The target was a VRR-NUC domain-containing protein from Selenomonadaceae: MTDILEKEIEKKLKARLEKSGCLVLKFVSPGNAGVPDRLIITPSGRMCFVELKRPGGKLRPLQKLWRGKLRRYQVEYFKVENEIEIEKVLEWTKKEGDAK

The starting design was a 93-residue minibinder: SSEEEQEELLRIAQRLRDKKKRPLRRRIRRADFSSRVSRMLYRVAENKSSRLLRNVKRLIKEGASQKEIEKLIKEVFDLLKLVVETVAEQVRQ

Co-folded model of the target and the binder:
């Protein structure tokens, strides 16, 4: 069962992102361990991935590998464990186009 | 560019349109995605294709091997395929 704090963080992130017009999707890839928890797509066609963690939670080794892979493709990755990271994701969604 | 991803989406849509006949009952909705989702996916494909092209140009300038360049292209397309599959599974009409 997901931690209550993690579930609260997830719900807040999803609600705020959907209010901005984003798709907030569970990301699953059978056979690919460590895939990020969520895929975010903005109305402008930007995408990022989110790993949800309880406060103080750490990325596991396979999750770090996915983060590195996504960064090589210049796809944004966020570890979201509190409201500070939620705000960072929201700020990112307000930018137009991919980072240059 | 994004044309390969766009062609893949068109092939999926054409397969659905090639249904043998229209049922005697009301026609089943044919769109895999809404117009909004289709525009969002198109923009994703455009954005990532432009980024991929820039990355390939950079790798060529840096002297990267053919294998390194091919690997990058394959991995980006594999990611886009997973993204489209994720949307299709969770955002249905």
């Amino acid at each position: 069962m997901t931690d209550i704090l993690e579930k609260e963080i997830e719900k807040k992130l999803k609600a705020r992102l959907e209010k901005s017009g984003c798709l907030v999707l569970k990301f699953v890839s059978p056979g690919n361990a460590g895939v990020p928890d969520r895929l975010i797509i903005t109305p402008s066609g930007r995408m990022c991935f989110v790993e949800l963690k309880r406060p103080g939670g750490k990325l596991r080794p396979l999750q770090k590998l996915w983060r590195g892979k996504l960064r090589r493709y210049q796809v944004e990755y966020f570890k979201v464990e509190n409201e500070i990271e939620i705000e960072k994701v929201l700020e990112w969604t307000k930018k137009e186009g991919d980072a240059k | 560019s994004s044309e390969e991803e766009q062609e893949e989406l068109l092939r999926i849509a054409q397969r659905l349109r090639d249904k043998k006949k229209r049922p005697l009952r009301r026609r089943i909705r044919r769109a895999d995605f809404s117009s909004r989702v289709s525009r969002m996916l198109y923009r994703v494909a455009e954005n990532k294709s432009s980024r991929l092209l820039r990355n390939v140009k950079r790798l060529i300038k840096e002297g990267a091997s053919q294998k390194e360049i091919e690997k990058l292209i394959k991995e980006v397309f594999d990611l886009l395929k997973l993204v489209v599959e994720t949307v299709a599974e969770q955002v249905r009409q």

The site combined hydrophobic target strand residues, including Leu23, Leu25, Leu39, Met47 and Phe49, with neighbouring loops and a helix carrying Tyr73. The binder met it with helices 2 and 3. All structures and outcomes here were computed rather than measured, with a predicted interface deciding each comparison. Each step mutated the current lead, initially the starting design.

## Step 1: R51K

Binder Arg51, on helix 2, rested against target Gln74. R51K was predicted to render the binder neither more nor less potent. Lysine kept the positive charge and hydrogen-bonded to the Gln74 backbone, apparently an even trade, so the starting design stayed.

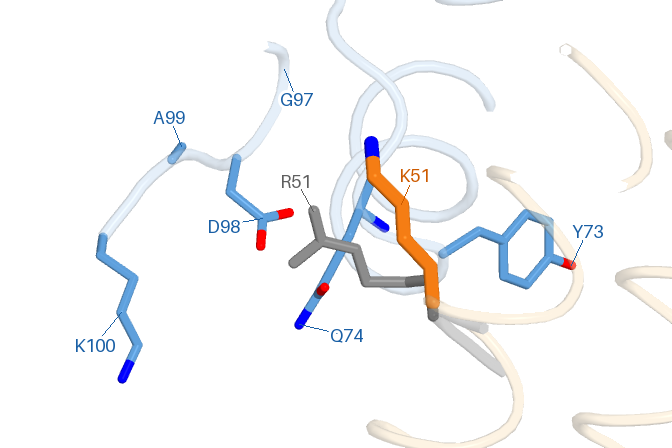
R51K near target Gln74 and Asp98, with the old side chain gray, the new one orange and target residues blue. Each close-up shows one of several predicted models, with close polar atoms joined by dashes; some don't hold up in repeat predictions, and the text doesn't count them.

## Step 2: R43K+E75D

Binder Arg43, on helix 2, hydrogen-bonded to the target Pro43 backbone and touched Ser44; Glu75, on helix 3, leaned on target Tyr73 and hydrogen-bonded to it. The variant was modelled to bind as well as the current lead. Asp75 preserved its predecessor's interactions, while Lys43 kept only Ser44, and binder Leu79 left Tyr73. Retaining both charges may have cushioned these losses.

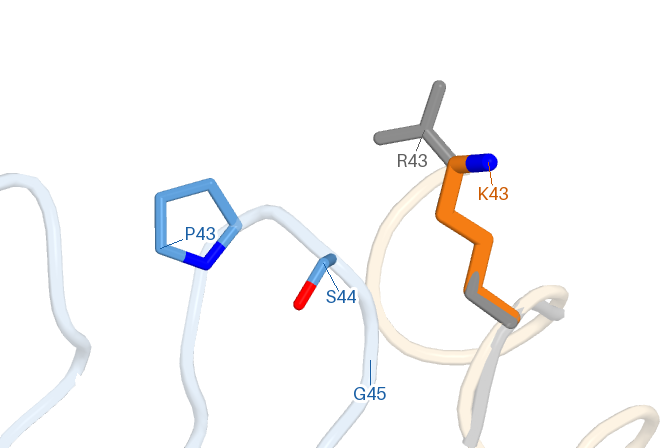
R43K beside target Pro43, Ser44 and Gly45.

## Step 3: L79V

Binder Leu79, on helix 3, nestled among target Phe49, Leu70 and Tyr73. L79V greatly weakened predicted affinity. Valine reached only Tyr73, which lost its contacts with binder Lys48 and Val76. The shorter side chain probably underfilled this hydrophobic patch, and a new salt bridge from binder Glu75 to target Arg72 did not compensate.

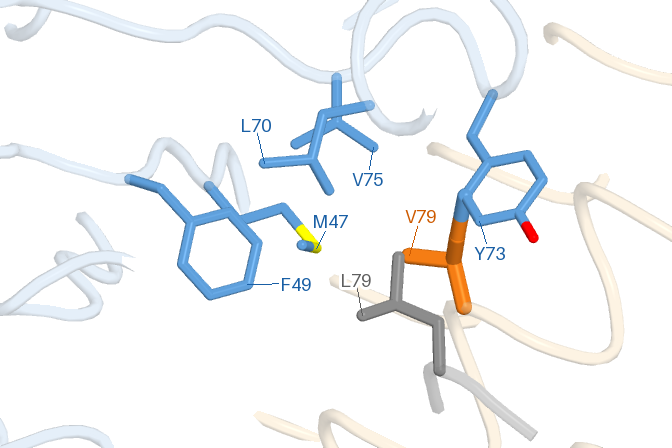
L79V among target Phe49, Leu70 and Tyr73.

## Step 4: E89K

Binder Glu89, on helix 3, had no consistent target partner. With E89K, the complex was expected to form about as readily. Lysine found no partner either, which likely explained why reversing the charge mattered little.

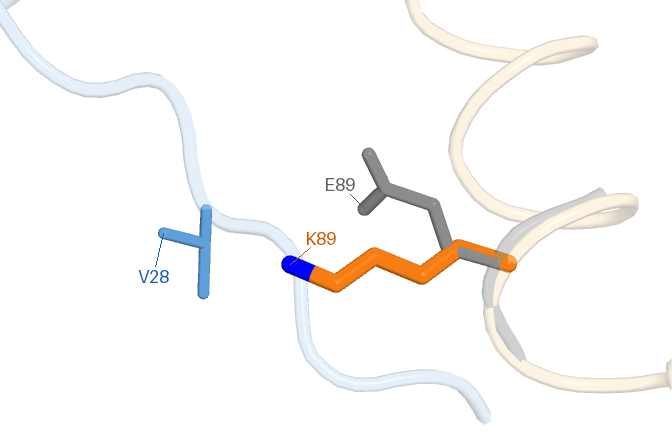
E89K near target Val28.

## Step 5: L79Q+L80E

Binder Leu79 occupied the patch around target Phe49, while its neighbour Leu80 only grazed target Met47. L79Q+L80E was predicted to render the binder far less potent. The variant could not be placed reliably, leaving its contacts unknown. Burying polar groups against a hydrophobic surface was a plausible cost, though neither mutation was isolated.

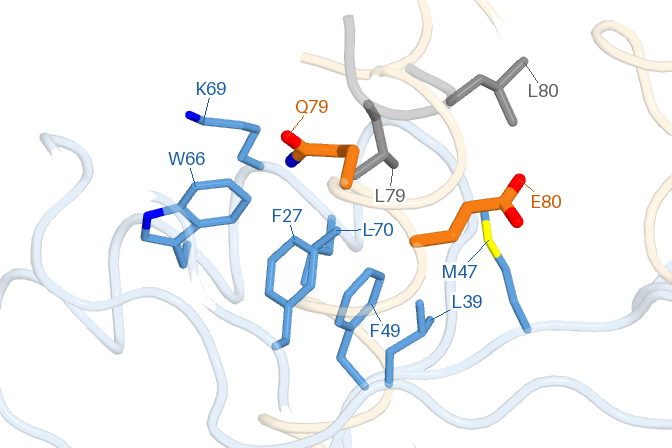
L79Q+L80E laid onto the earlier design's pose, near target Met47, Phe49 and Leu70.

## Step 6: R43H+L82V

Binder Arg43 engaged the target loop at Pro43 and Ser44, and Leu82, on helix 3, lay against target Phe27. The variant was a much worse predicted binder than the current lead. Its position on the target was uncertain. Histidine's shorter reach or valine's weaker preference for helices could have contributed.

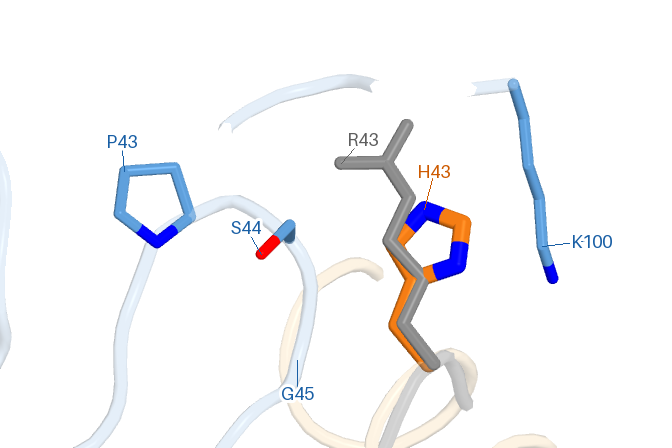
R43H beside target Pro43, Ser44 and Gly45.

## Step 7: R51K+L82A

Binder Arg51 and Leu82 touched target Gln74 and Phe27, respectively. R51K+L82A left computed affinity essentially as it was. Ala82 still reached Phe27, suggesting that leucine's bulk was dispensable. Lys51 touched Gln74, bonded to its backbone and formed a salt bridge with target Asp98, while binder Glu75 paired with target Arg72. These additions brought no net benefit.

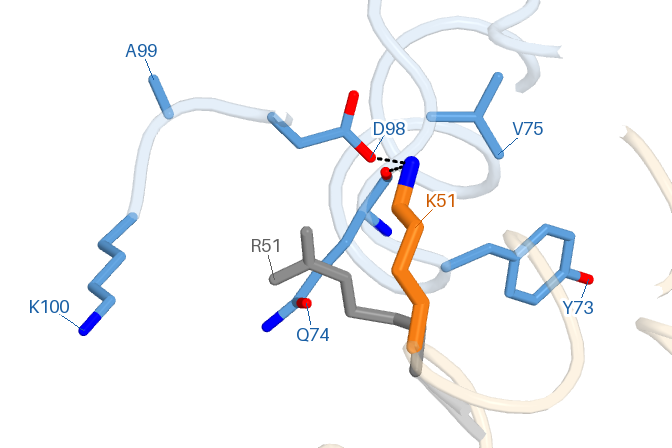
R51K near target Gln74, Val75 and Asp98.

## Step 8: L79G

This mutation removed the binder side chain lying against target Phe49, Leu70 and Tyr73. With L79G, the complex was predicted to form far less readily. No dependable bound arrangement emerged. Glycine probably left the hydrophobic patch uncovered, and its flexibility may also have loosened helix 3.

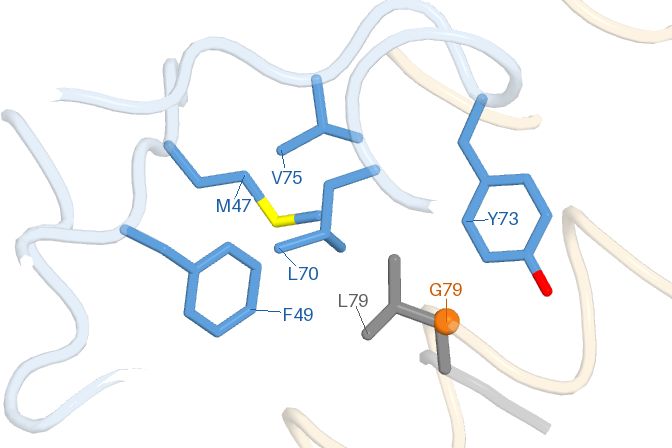
L79G among target Met47, Phe49, Leu70 and Tyr73.

## Step 9: E75P

Binder Glu75 held target Tyr73 through packing and a hydrogen bond. E75P rendered the binder less potent in the prediction. Proline still touched the ring but lost the bond, and binder Leu72, Val76 and Leu79 all lost Tyr73, although Val37 gained target Leu23. Lacking a backbone amide hydrogen, proline may have distorted this stretch of helix 3.

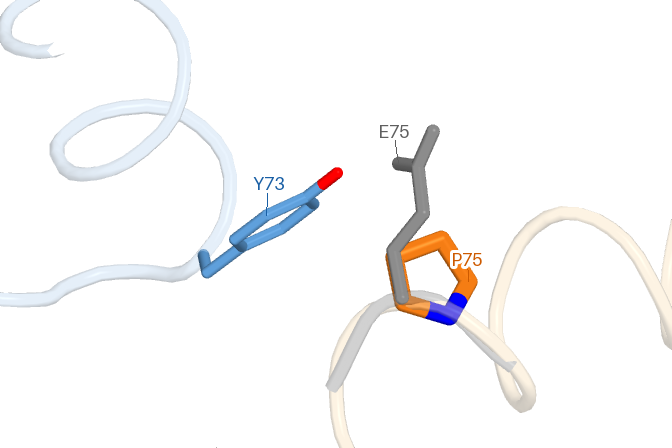
E75P beside target Tyr73.

## Step 10: N55D+L82F

Binder Asn55, on helix 2, skimmed target Arg72 and Gln74, while Leu82 met target Phe27. The variant was modelled as a far worse binder than the current lead. Asp55 made no lasting contact, and Phe82 stayed on Phe27. Binder Leu79 exchanged target Phe49 and Leu70 for Met47, suggesting a shift in helix 3 that either mutation might have caused.

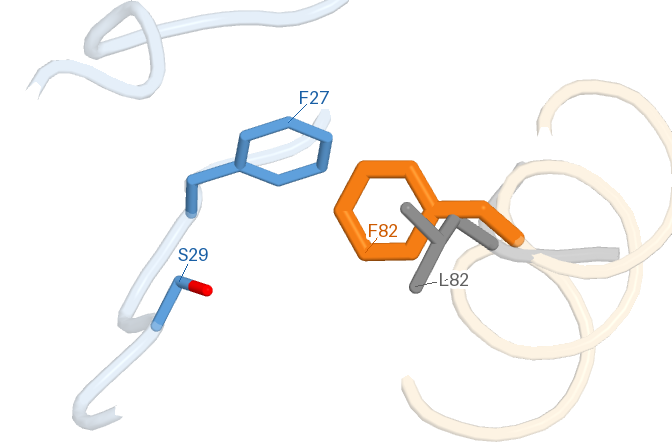
L82F near target Phe27 and Ser29.

## Step 11: L82E

Binder Leu82, against target Phe27, became acidic. L82E left predicted affinity about the same. Glutamate kept Phe27 and also reached target Ser29. This position probably lay at the interface rim, where a side chain's carbons can cover a ring while its charged tip stays in water.

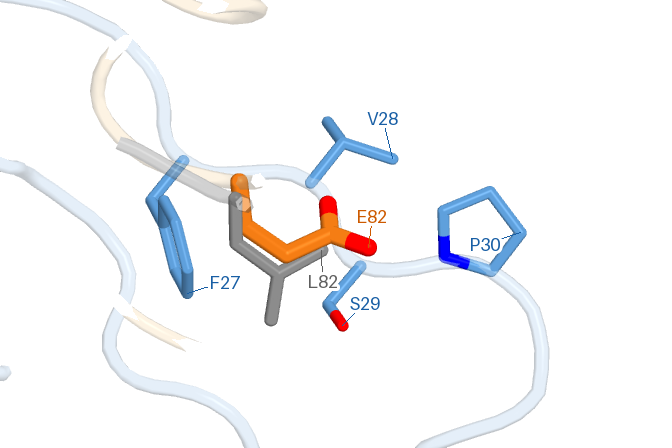
L82E beside target Phe27, Val28, Ser29 and Pro30.

## Step 12: M40R+L79Q

Binder Met40, on helix 2, sat among target Leu23, Ile41, Thr42 and Pro43, while Leu79 covered the target's Phe49 patch. With M40R+L79Q, the complex was expected to form much less readily. No trustworthy placement was found. Both mutations put polar groups into largely hydrophobic surroundings, a likely penalty that could not be divided between them.

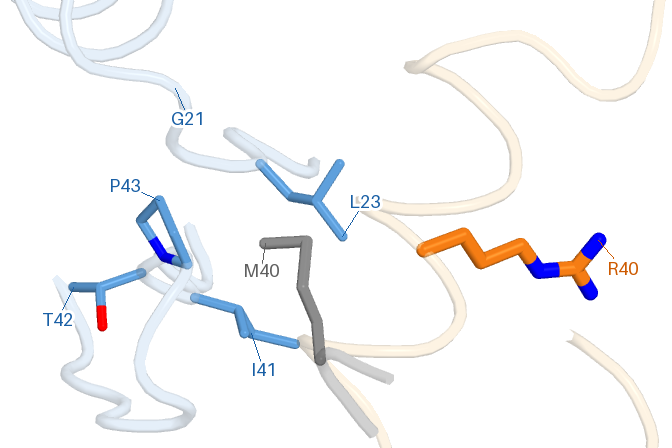
M40R laid onto the earlier design's pose, near target Leu23, Ile41 and Pro43.

## Step 13: R43F+E89D

Binder Arg43 donated a hydrogen bond to the target Pro43 backbone, whereas Glu89 lacked a regular partner. R43F+E89D was computed to make the binder far less potent, and the binding geometry was unresolved. Lysine had lost that bond harmlessly in step 2, so losing a flexible, positive side chain seemed a likelier explanation. Aspartate's poor fit to helices could also have mattered.

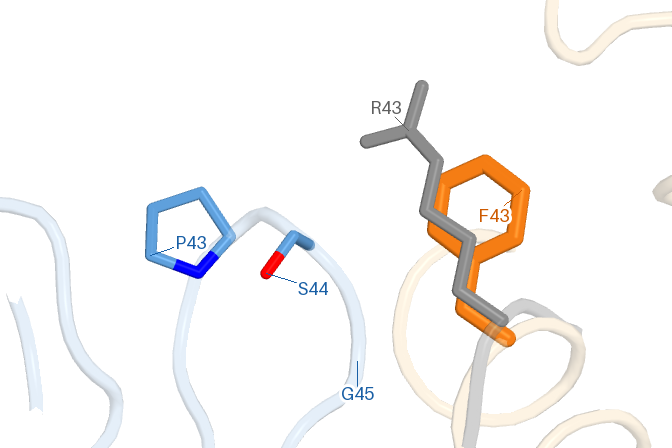
R43F beside target Pro43, Ser44 and Gly45.

## Step 14: V44W+R51M

On helix 2, binder Val44 contacted target Gly45 and Met47, and Arg51 contacted target Gln74. The variant was predicted to be about as good a binder as the current lead. Trp44 added target Ile41, and Met51 moved to target Val75. Binder Asn55 gained target Tyr73 and Leu82 gained target Ser29, but binder Lys48 lost its bond to the Tyr73 backbone. Gains and losses apparently balanced, and the starting design remained the current lead.

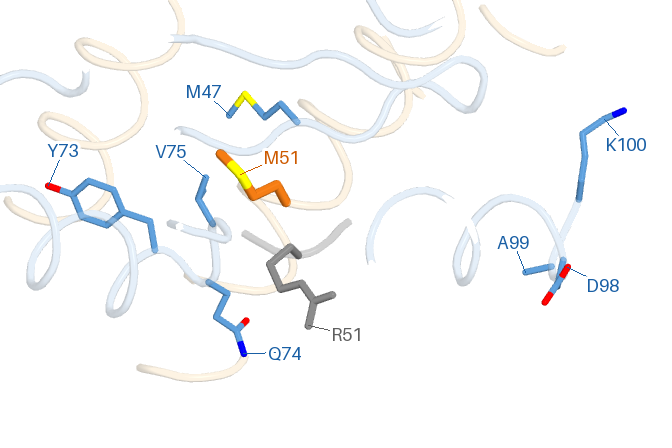
R51M near target Tyr73, Gln74 and Val75.

## Step 15: Q90N

Binder Gln90, late in helix 3, lay against target Leu25 and Lys26 and hydrogen-bonded to the latter's backbone. Q90N improved predicted affinity and was carried forward. Asparagine kept Leu25 and the bond. Elsewhere, binder Val37, Val44 and Leu79 gained target Leu23, Ile41 and Met47, respectively, while Val76 left target Tyr73. Making the same bond with a shorter side chain may have let the helices settle more favorably.

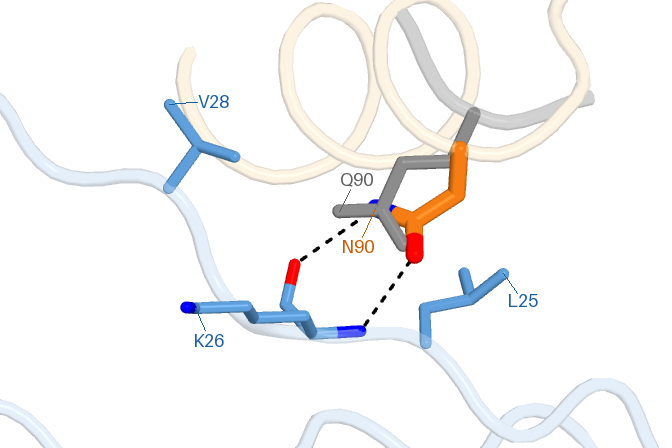
Q90N beside target Leu25, Lys26 and Val28.

## Step 16: R51K+N55H

In the Q90N lead, binder Arg51 touched and hydrogen-bonded to target Gln74, which Asn55 merely brushed. With R51K+N55H, the complex was predicted to form more readily, and both mutations were kept. Lys51 bonded to the Gln74 backbone, and His55 settled against that residue. Binder Val76 regained target Tyr73, while Leu79 and Val83 left target Met47. Histidine's broad ring plausibly helped, since R51K alone had been neutral, but that comparison used an earlier lead.

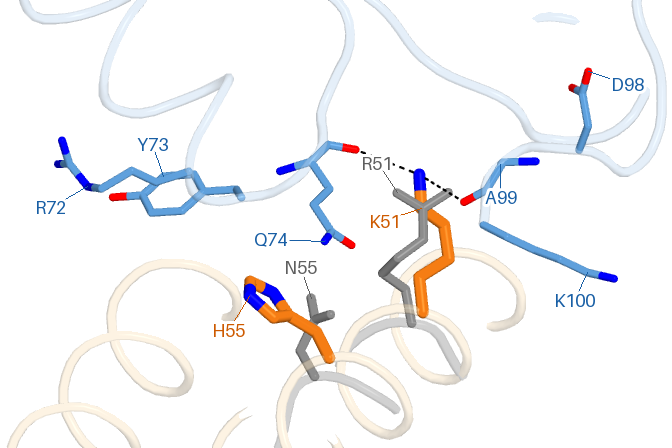
R51K+N55H near target Arg72, Gln74 and Asp98.

## Step 17: M40F+K51T

Binder Met40 fitted among target Leu23, Ile41, Thr42 and Pro43, and Lys51 held target Gln74. M40F+K51T was predicted to render the binder much less potent. The modelled complex was too uncertain to read contacts from. A rigid ring may have fitted poorly where methionine could bend, or threonine may have been too short to reach the target.

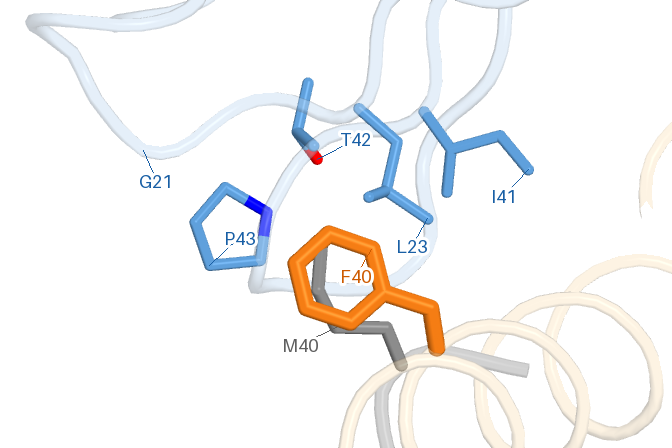
M40F among target Leu23, Ile41, Thr42 and Pro43.

## Step 18: L82Q

Binder Leu82 now touched both Phe27 and Ser29 of the target. The L82Q variant was a better predicted binder and became the current lead. Glutamine kept Phe27 and hydrogen-bonded to Ser29, a bond glutamate had not made in the earlier lead. Binder Lys48 and Arg58 gained bonds to target Gln74, and Leu80 met target Met47, while Val44 left target Ile41 and Met47. A neutral amide seemed to suit this partly polar rim.

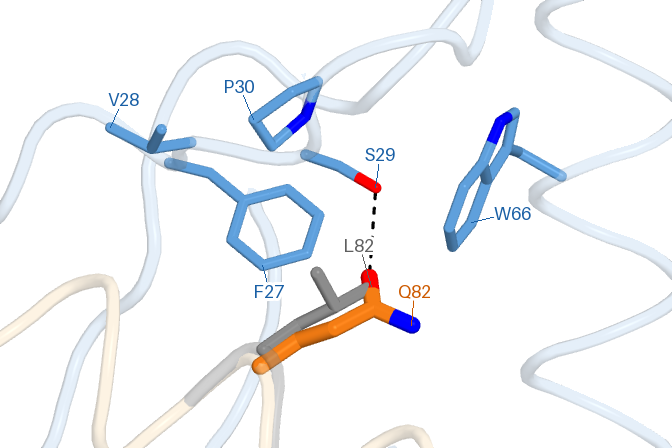
L82Q near target Phe27, Ser29 and Trp66.

## Step 19: D78G

Binder Asp78, on helix 3, made no sustained target contact. D78G weakened predicted affinity and was dropped. Glycine made no contact either, but the bonds to target Gln74 gained in step 18 disappeared, as did binder Leu80's contact. Binder Val44 regained its partners, and Lys48 reached target Val75. Greater helix flexibility may have disturbed the interface indirectly.

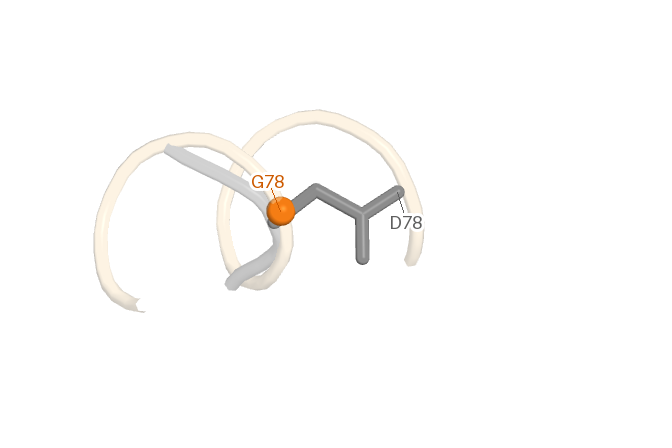
D78G, with no target residue close enough to be drawn.

## The final design

The best design carried R51K+N55H+L82Q+Q90N: SSEEEQEELLRIAQRLRDKKKRPLRRRIRRADFSSRVSRMLYRVAENKSSKLLRHVKRLIKEGASQKEIEKLIKEVFDLLKQVVETVAENVRQ

It was predicted to bind far better than the starting design, with a confidently modelled interface.

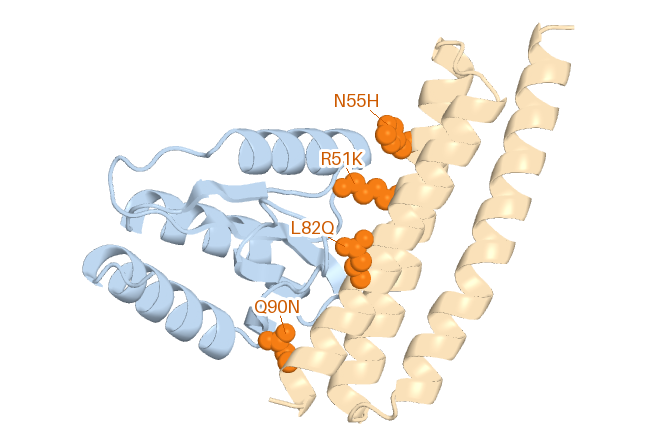
The final complex, with the target pale blue, the binder pale orange and the R51K+N55H+L82Q+Q90N side chains as orange spheres.

## What the predictions favored

The predictions favored a hydrophobic centre, with binder Leu79 against target Phe49, Met40 by target Leu23 and Ile41, and Val83, Thr86 and Val87 over target Leu25 and Leu39. The evidence was strongest for Leu79, where both smaller replacements were very costly. Met40 was changed only alongside other mutations.

Around that centre, they favored polar side chains of suitable reach: binder Asn90 at the target Lys26 backbone, Gln82 at target Phe27 and Ser29, and Lys51 with His55 at target Gln74. Either arginine or lysine suited binder position 43, and either acid suited position 75, facing target Tyr73.

The predictions argued against shrinking Leu79 or placing helix breakers at binder positions 75 and 78, even where the side chain missed the target. More tentatively, paired mutations warned against polar residues at 40, 79 or 80, rings at 40 or 43, and the combination N55D+L82F.